Minibinder design against a Dehalococcoidia thioredoxin domain

The target is a thioredoxin domain-containing protein from a Dehalococcoidia bacterium.

Target sequence: MQVQEQSLTPAIGASAIRSENKTSKDVSDLEELTTDTDPDPNMYSITIAEALDQNKPLLVTFSTPAYCQSATCGPQLGVVKDLKSSHSSDMNFLHIEVYDNPDEIQGDLTRGKISPTLTEWGLRTEPWTFVVDAEGLVQAKFEGFVGPEDLELAIQAVLQ

Starting binder sequence: SVINLLARADFFKYFQRYLQKFLEKFEKRLENGNFSEEDLEWFEKNMQIYGEYLKENPELVTEEQIELFKKMQEVAAELEEKLKERQ

Here is the predicted structure of the unmutated complex.
């Protein structure tokens, strides 16, 4: 008998976790940070903790575009990138790759190591998207695919 | 489930865009000899998903969608041939 341990994601109204995730400052190439075939460098430039210190809203999305079993990670990151293009002056957008060593996988998932950031946030599935207000409180969270209209509504709620 | 998501126009738009971007980047990799059996598995999985959408929604299928599927089939066939040449 197994108990599902998945329910420990940050709650609505709780403080976002001040993760010290790897960024482009820690690596030589974005392929060390993400499996996204078309990464936006500005989504990897600061940690979640650093974003929270800016006192701006934050959208953080967790996924693995190349290895996502649900086939929804690529589409979800596309939605996030479109919304970033509309809101990047007003908030931070970060992508956290599911795998800590994405460049070492080379098609063999047994070589993959789950990012400590996913473990810290209690995530056992992907993708996940969190919308955090300027005070650092989680105001929306989505497991799986969320469309641009619903995600825009969550963004507007934290921009007010 | 992914099948239910494919019926949503918003999900399908982004799924198709993801497939198009992956394919564009992969063709460069194919030219440079940078490919593997895992790439063939990617094509098999995603062509199955996309092909199921086209089969189940014939009134909604556009020529652009058919051309994307055909292009994926062509690239996957070329990839499979190149993988055999390495044996």

All structures and binding outcomes described here come from computation, and none has been measured.

Round 1. W42H changes a tryptophan in the binder's third helix that has no stable contact with the target in the starting design. Predicted affinity is essentially unchanged, and the starting design remains the template. His42 rests against target Ala66 and hydrogen bonds to its backbone, while binder Lys45 loses its hydrogen bond to the backbone of target Cys68. The gain and the loss may simply cancel.

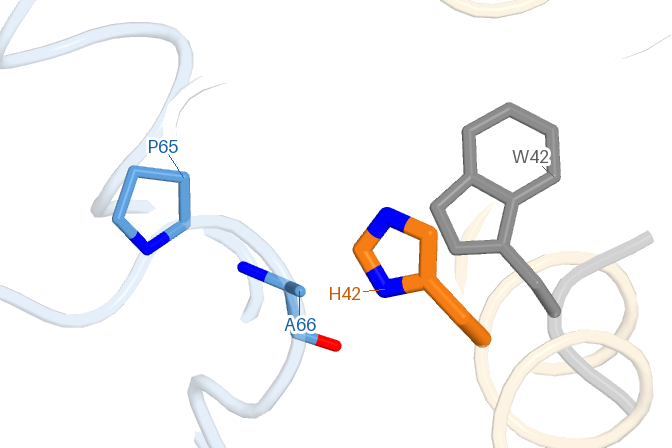
W42H near target Pro65 and Ala66, with the old side chain in gray, the new one in orange and target residues in blue. These views use one predicted model apiece and draw its polar contacts as dashes; only those that persist from model to model count as bonds in the text.

Round 2. F15L alters a residue in the binder's second helix, where Phe15 lies against target Pro75. The variant is predicted to bind about as well as the template, and the mutation is not kept. Leu15 meets the same proline. A nonpolar side chain of similar bulk seems to be enough for this contact, whether or not it is aromatic.

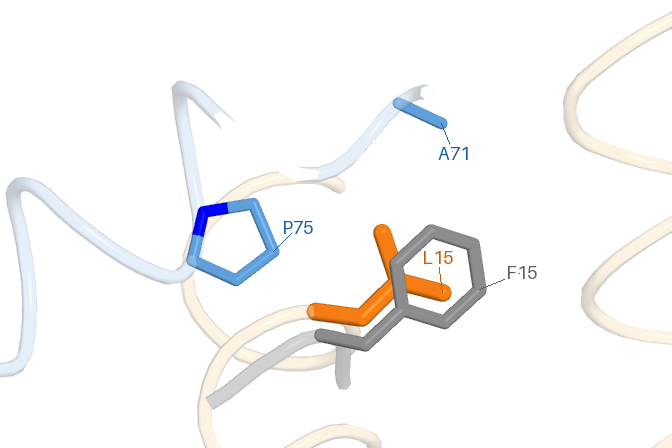
F15L with target Ala71 and Pro75.

Round 3. L5G removes the side chain of Leu5, which sits in the binder's first helix and touches target Phe145. Predicted affinity holds level, so the template stays. Gly5 has no lasting contact, but binder Asp10 now touches Phe145 and binder Lys25 hydrogen bonds to the backbone of target Thr37. Either the leucine contributes little or these new contacts make up for it.

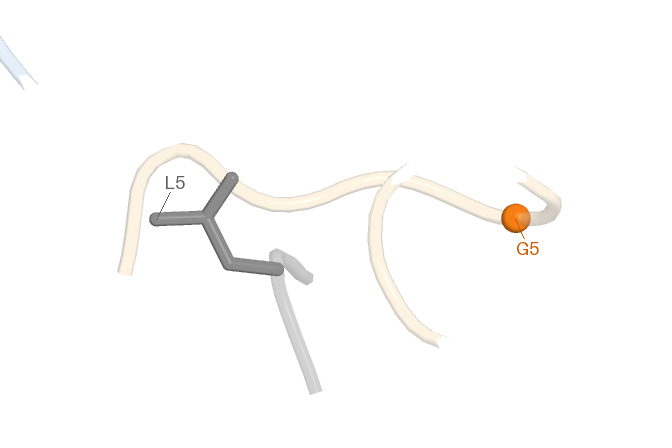
L5G, with the old binder overlaid on the new pose and no target residue near enough to draw.

Round 4. L5T replaces the same leucine, the one against target Phe145, with a small polar residue. There is no appreciable change in predicted binding, and Leu5 is retained. Thr5 does not engage the target, and this time no new contacts appear elsewhere. That suggests the leucine's contact is dispensable, perhaps because binder Arg8 and Phe11 also cover Phe145 in the template.

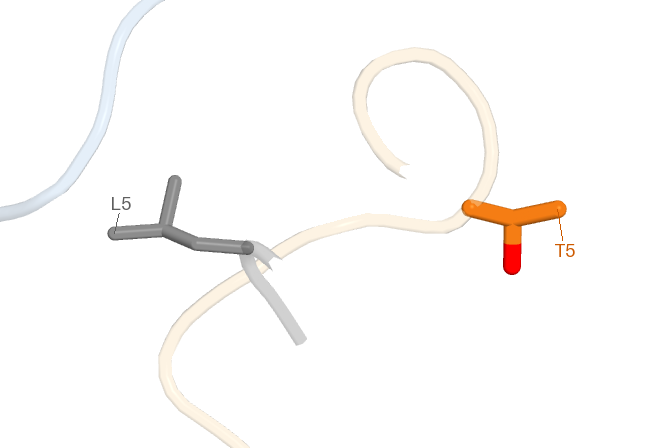
L5T, with the old binder overlaid on the new pose and no target residue within drawing range.

Round 5. Y14N changes a tyrosine in the binder's second helix that packs against target Pro75, Gly78, Val79, Asp82 and Pro148 and also hydrogen bonds to Asp82. The variant is predicted to bind far worse and is discarded. It cannot be placed on the target with confidence, so no new contacts can be assigned. Asparagine can donate hydrogen bonds, but it is probably too short and too polar to cover this largely nonpolar patch and still reach the aspartate.

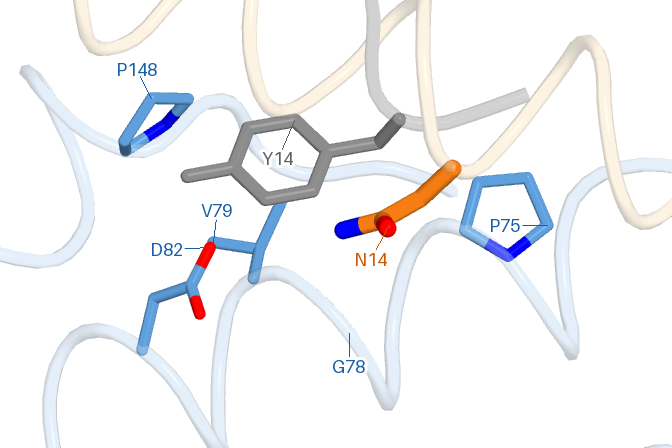
Y14N with target Pro75, Gly78, Val79, Asp82 and Pro148.

Round 6. Y18W enlarges the ring one helical turn further along, where binder Tyr18 lies on target Gly74 and Pro75 and hydrogen bonds to the backbone of Pro65. Predicted affinity is higher, and this variant becomes the template. Trp18 keeps the packing on Gly74 and Pro75 without the hydrogen bond. Elsewhere, binder Arg29 comes to rest on target Tyr67 and binder Asn34 on target Gln106, while binder Lys45 lets go of the target's Cys68 backbone. Because glycine has no side chain, it leaves room for a flat ring to lie close to the target helix. The broader indole likely covers this surface more fully, and it may also shift the binder enough to bring the other contacts into reach.

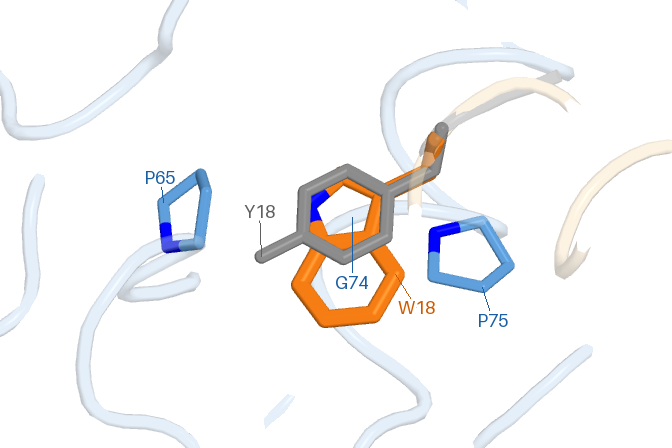
Y18W with target Pro65, Gly74 and Pro75.

Round 7. W42H is now made on the Y18W template, in which binder Trp42 hydrogen bonds to the backbone of target Cys68 and packs against Ala71. The variant is predicted to bind worse, so the tryptophan stays. His42 only grazes target Ala66 and Tyr67. Binder Phe22 picks up target Thr37 and binder Ser36 picks up target Gly107, but binder Arg29 loses target Tyr67. The likely difference from round 1 is that Trp42 now has a role at the interface, which the smaller ring cannot take over.

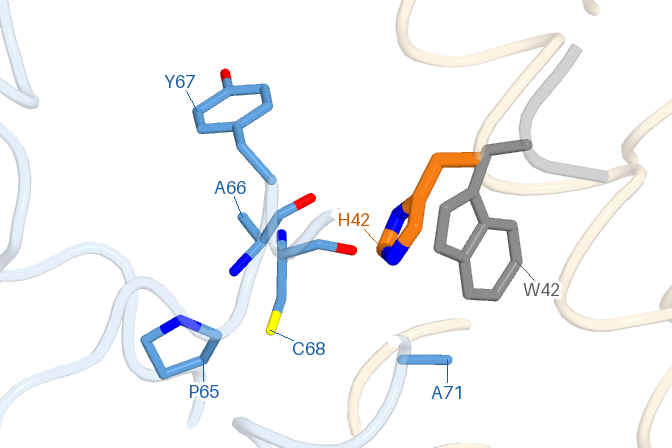
W42H with target Pro65, Ala66, Tyr67, Cys68 and Ala71.

Round 8. R17E reverses the charge of binder Arg17, a second-helix residue that forms a salt bridge with target Asp82. Predicted affinity is about the same, and the template is unchanged. Glu17 has no persistent partner on the target, but binder Lys13, one turn earlier, now pairs with Asp82. Placing an acid near an aspartate would usually be unfavorable, and the stand-in salt bridge may be why the reversal is tolerated.

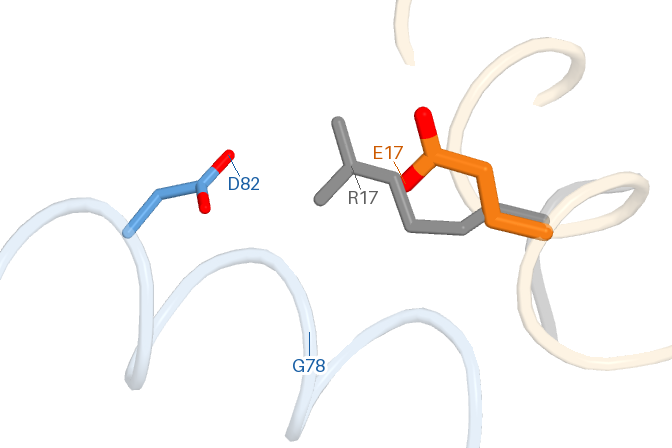
R17E with target Gly78 and Asp82.

Round 9. W18F puts a smaller aromatic ring in place of binder Trp18, which covers target Gly74 and Pro75. Predicted affinity is much lower, and Trp18 is kept. Phe18 still touches Gly74 but no longer Pro75. Binder Phe22 gains a contact with target Thr37, whereas binder Asp10, Arg29 and Asn34 come away from target Pro148, Tyr67 and Gln106, respectively. Phenylalanine has neither the breadth of tryptophan nor the hydroxyl with which tyrosine reached the Pro65 backbone. It probably seats this helix less securely, with effects that spread along the interface.

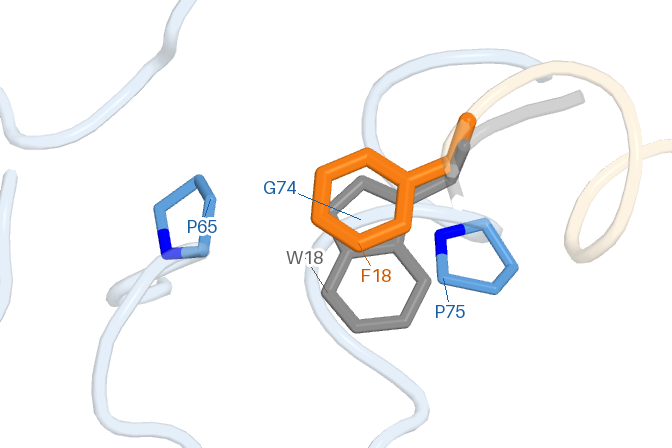
W18F with target Pro65, Gly74 and Pro75.

Round 10. Y14S keeps a hydroxyl at binder position 14 but removes the ring that spans the target from Pro75, Gly78 and Val79 to Asp82 and Pro148. The variant is predicted to bind much worse and is dropped. As with asparagine, no reliable bound arrangement emerges, even with Trp18 present. A hydroxyl so close to the binder's backbone presumably falls short of Asp82 and leaves the nonpolar patch uncovered.

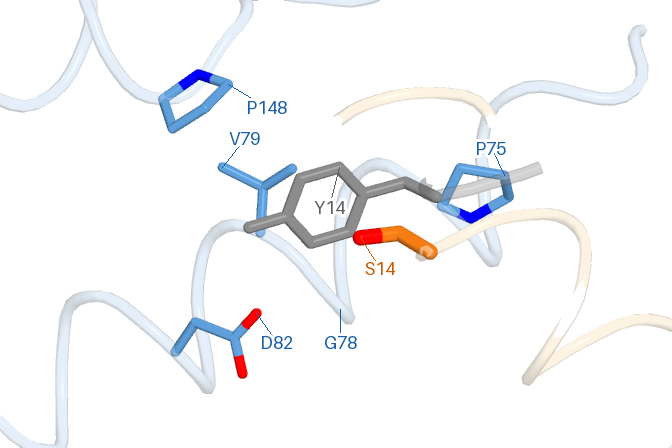
Y14S with target Pro75, Gly78, Val79, Asp82 and Pro148.

Round 11. Y14H substitutes a smaller, more polar ring for the same tyrosine, with its broad packing and its hydrogen bond to target Asp82. Predicted affinity is lower, though the drop is less severe than with asparagine or serine, and the template stands. His14 still lies on target Pro75, Gly78 and Val79 but reaches neither Asp82 nor Pro148. Binder Arg8 also loses target Phe145. A flat ring appears to preserve the core of the contact, while the full length of tyrosine seems necessary for the rest.

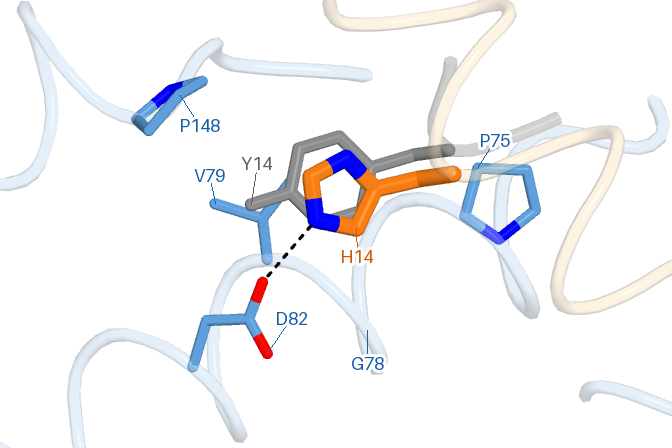
Y14H with target Pro75, Gly78, Val79, Asp82 and Pro148.

Round 12. F15Y adds a hydroxyl to binder Phe15, whose ring touches target Pro75. This variant is predicted to bind worse and is not carried forward. Tyr15 keeps the proline contact and gains no hydrogen bond to the target, while binder Arg29 parts from target Tyr67. The local contacts do not explain the decline. Since leucine was tolerated here in the starting design, one possibility is that the site disfavors extra length or an unpaired polar group.

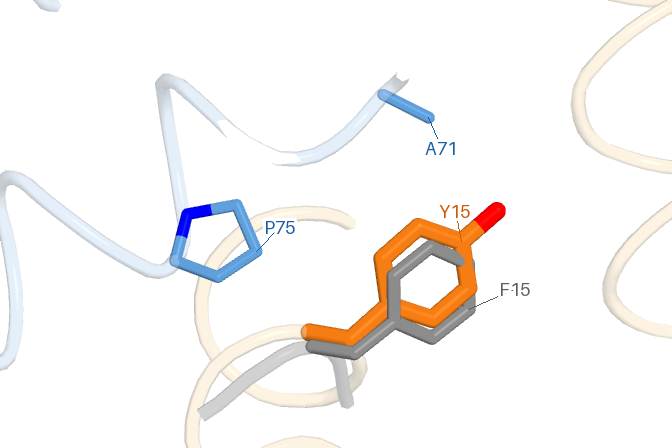
F15Y with target Ala71 and Pro75.

Round 13. E38F swaps an acid for an aromatic residue in the binder's third helix, where Glu38 touches target Leu109 in the template. Predicted binding is neither clearly better nor worse, and Glu38 stays. Phe38 rests on the neighboring target residue, Thr110, instead. This looks like an exchange of one peripheral contact for another, with no evident reward for the added hydrophobic surface.

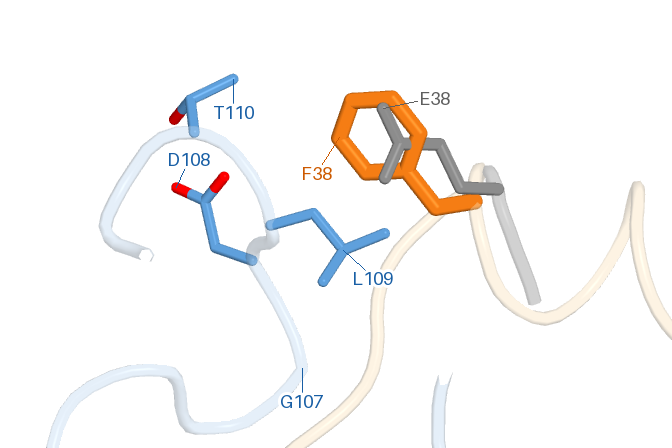
E38F with target Gly107, Asp108, Leu109 and Thr110.

Round 14. Y14K places a long, positively charged side chain where binder Tyr14 hydrogen bonds to target Asp82 and covers the patch around Pro75, Val79 and Pro148. Predicted affinity falls sharply, and the tyrosine is retained. The variant's position on the target is too uncertain to describe. Lysine could in principle pair with Asp82, but its thin, flexible chain is probably a poor substitute for a ring on this surface. Complementary charge alone does not appear to be enough.

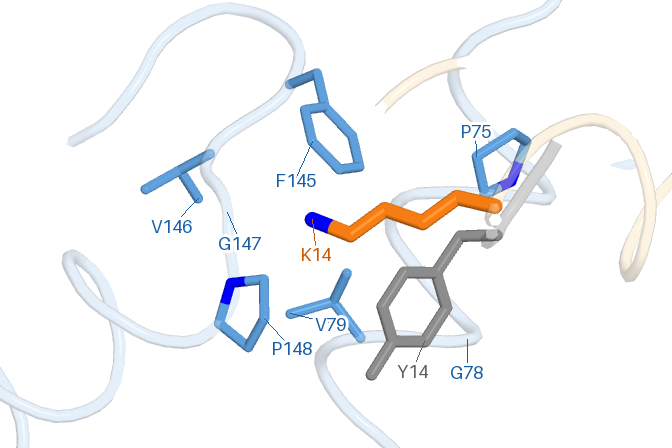
Y14K, overlaid on the template's pose, with target Pro75, Gly78, Val79, Phe145, Val146, Gly147 and Pro148.

Round 15. I49D introduces an acid in the binder's third helix, in place of an isoleucine that has no regular contact with the target. The variant is predicted to bind better and becomes the template, which now carries Y18W+I49D. Asp49 does not settle against the target either. The change seen at the interface is that binder Trp42, two turns away, also packs against target Gln69. The mutation may act indirectly, by adjusting how the third helix sits, but the contacts do not establish a cause.

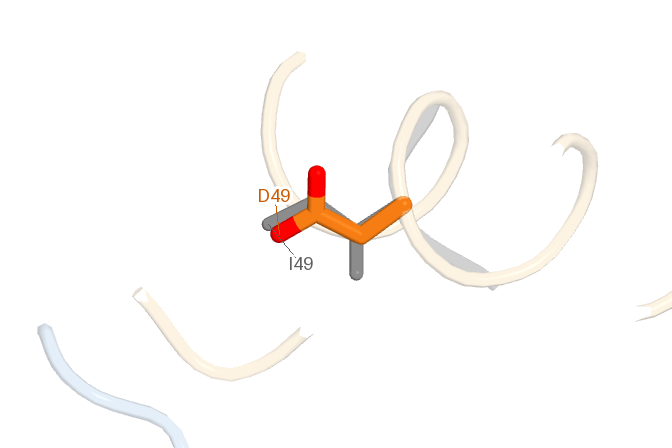
I49D, with no target residue close enough to be shown.

Round 16. W42H is made on the Y18W+I49D template, where binder Trp42 hydrogen bonds to the backbone of target Cys68 and lies against both Gln69 and Ala71. The variant is predicted to bind far worse, and Trp42 is kept. His42 merely brushes target Tyr67 and Gln69. The same mutation was neutral when the tryptophan was unengaged and plainly unfavorable once it met Cys68 and Ala71. Its cost thus seems to grow with the tryptophan's involvement, a sign that a result on one template need not hold on the next.

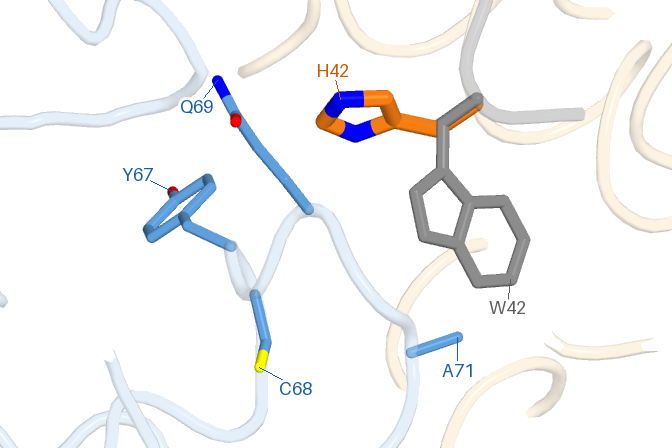
W42H with target Tyr67, Cys68, Gln69 and Ala71.

The best design overall is Y18W+I49D. It is predicted to bind far better than the starting design, and its interface is modelled with confidence.

Final binder sequence: SVINLLARADFFKYFQRWLQKFLEKFEKRLENGNFSEEDLEWFEKNMQDYGEYLKENPELVTEEQIELFKKMQEVAAELEEKLKERQ

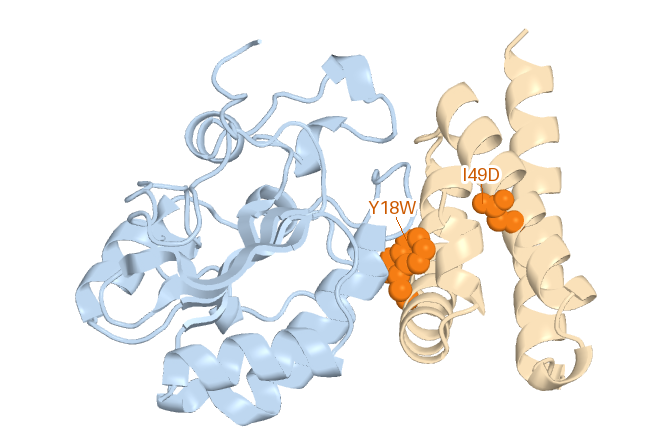
The final complex, with the target in pale blue, the binder in pale orange and the side chains that differ from the start as orange spheres.

The predictions favor a binder that lays large aromatic rings from its second helix on the target helix running from Gly74 to Asp82. Binder position 14 does best with tyrosine, which covers the patch around target Pro75, Gly78, Val79 and Pro148 while hydrogen bonding to Asp82. Binder position 18 does best with tryptophan over target Gly74 and Pro75, and position 15 suits a nonpolar residue, phenylalanine or leucine, against the same proline. Binder Phe11 adjoins this cluster on target Thr72, Pro75 and Phe145, although it was never varied.

On the binder's third helix, the predictions favor tryptophan at position 42 once it engages the target's Cys68 to Ala71 loop, and aspartate over isoleucine at position 49, apparently for indirect reasons. Binder positions 5, 17 and 38 tolerate the changes tried, though the tolerance at 17 may depend on binder Lys13 taking over the salt bridge to target Asp82. The substitutions to avoid, by these predictions, are asparagine, serine, lysine and to a lesser degree histidine at binder position 14, tyrosine at 15, phenylalanine at 18, and histidine in place of an engaged Trp42.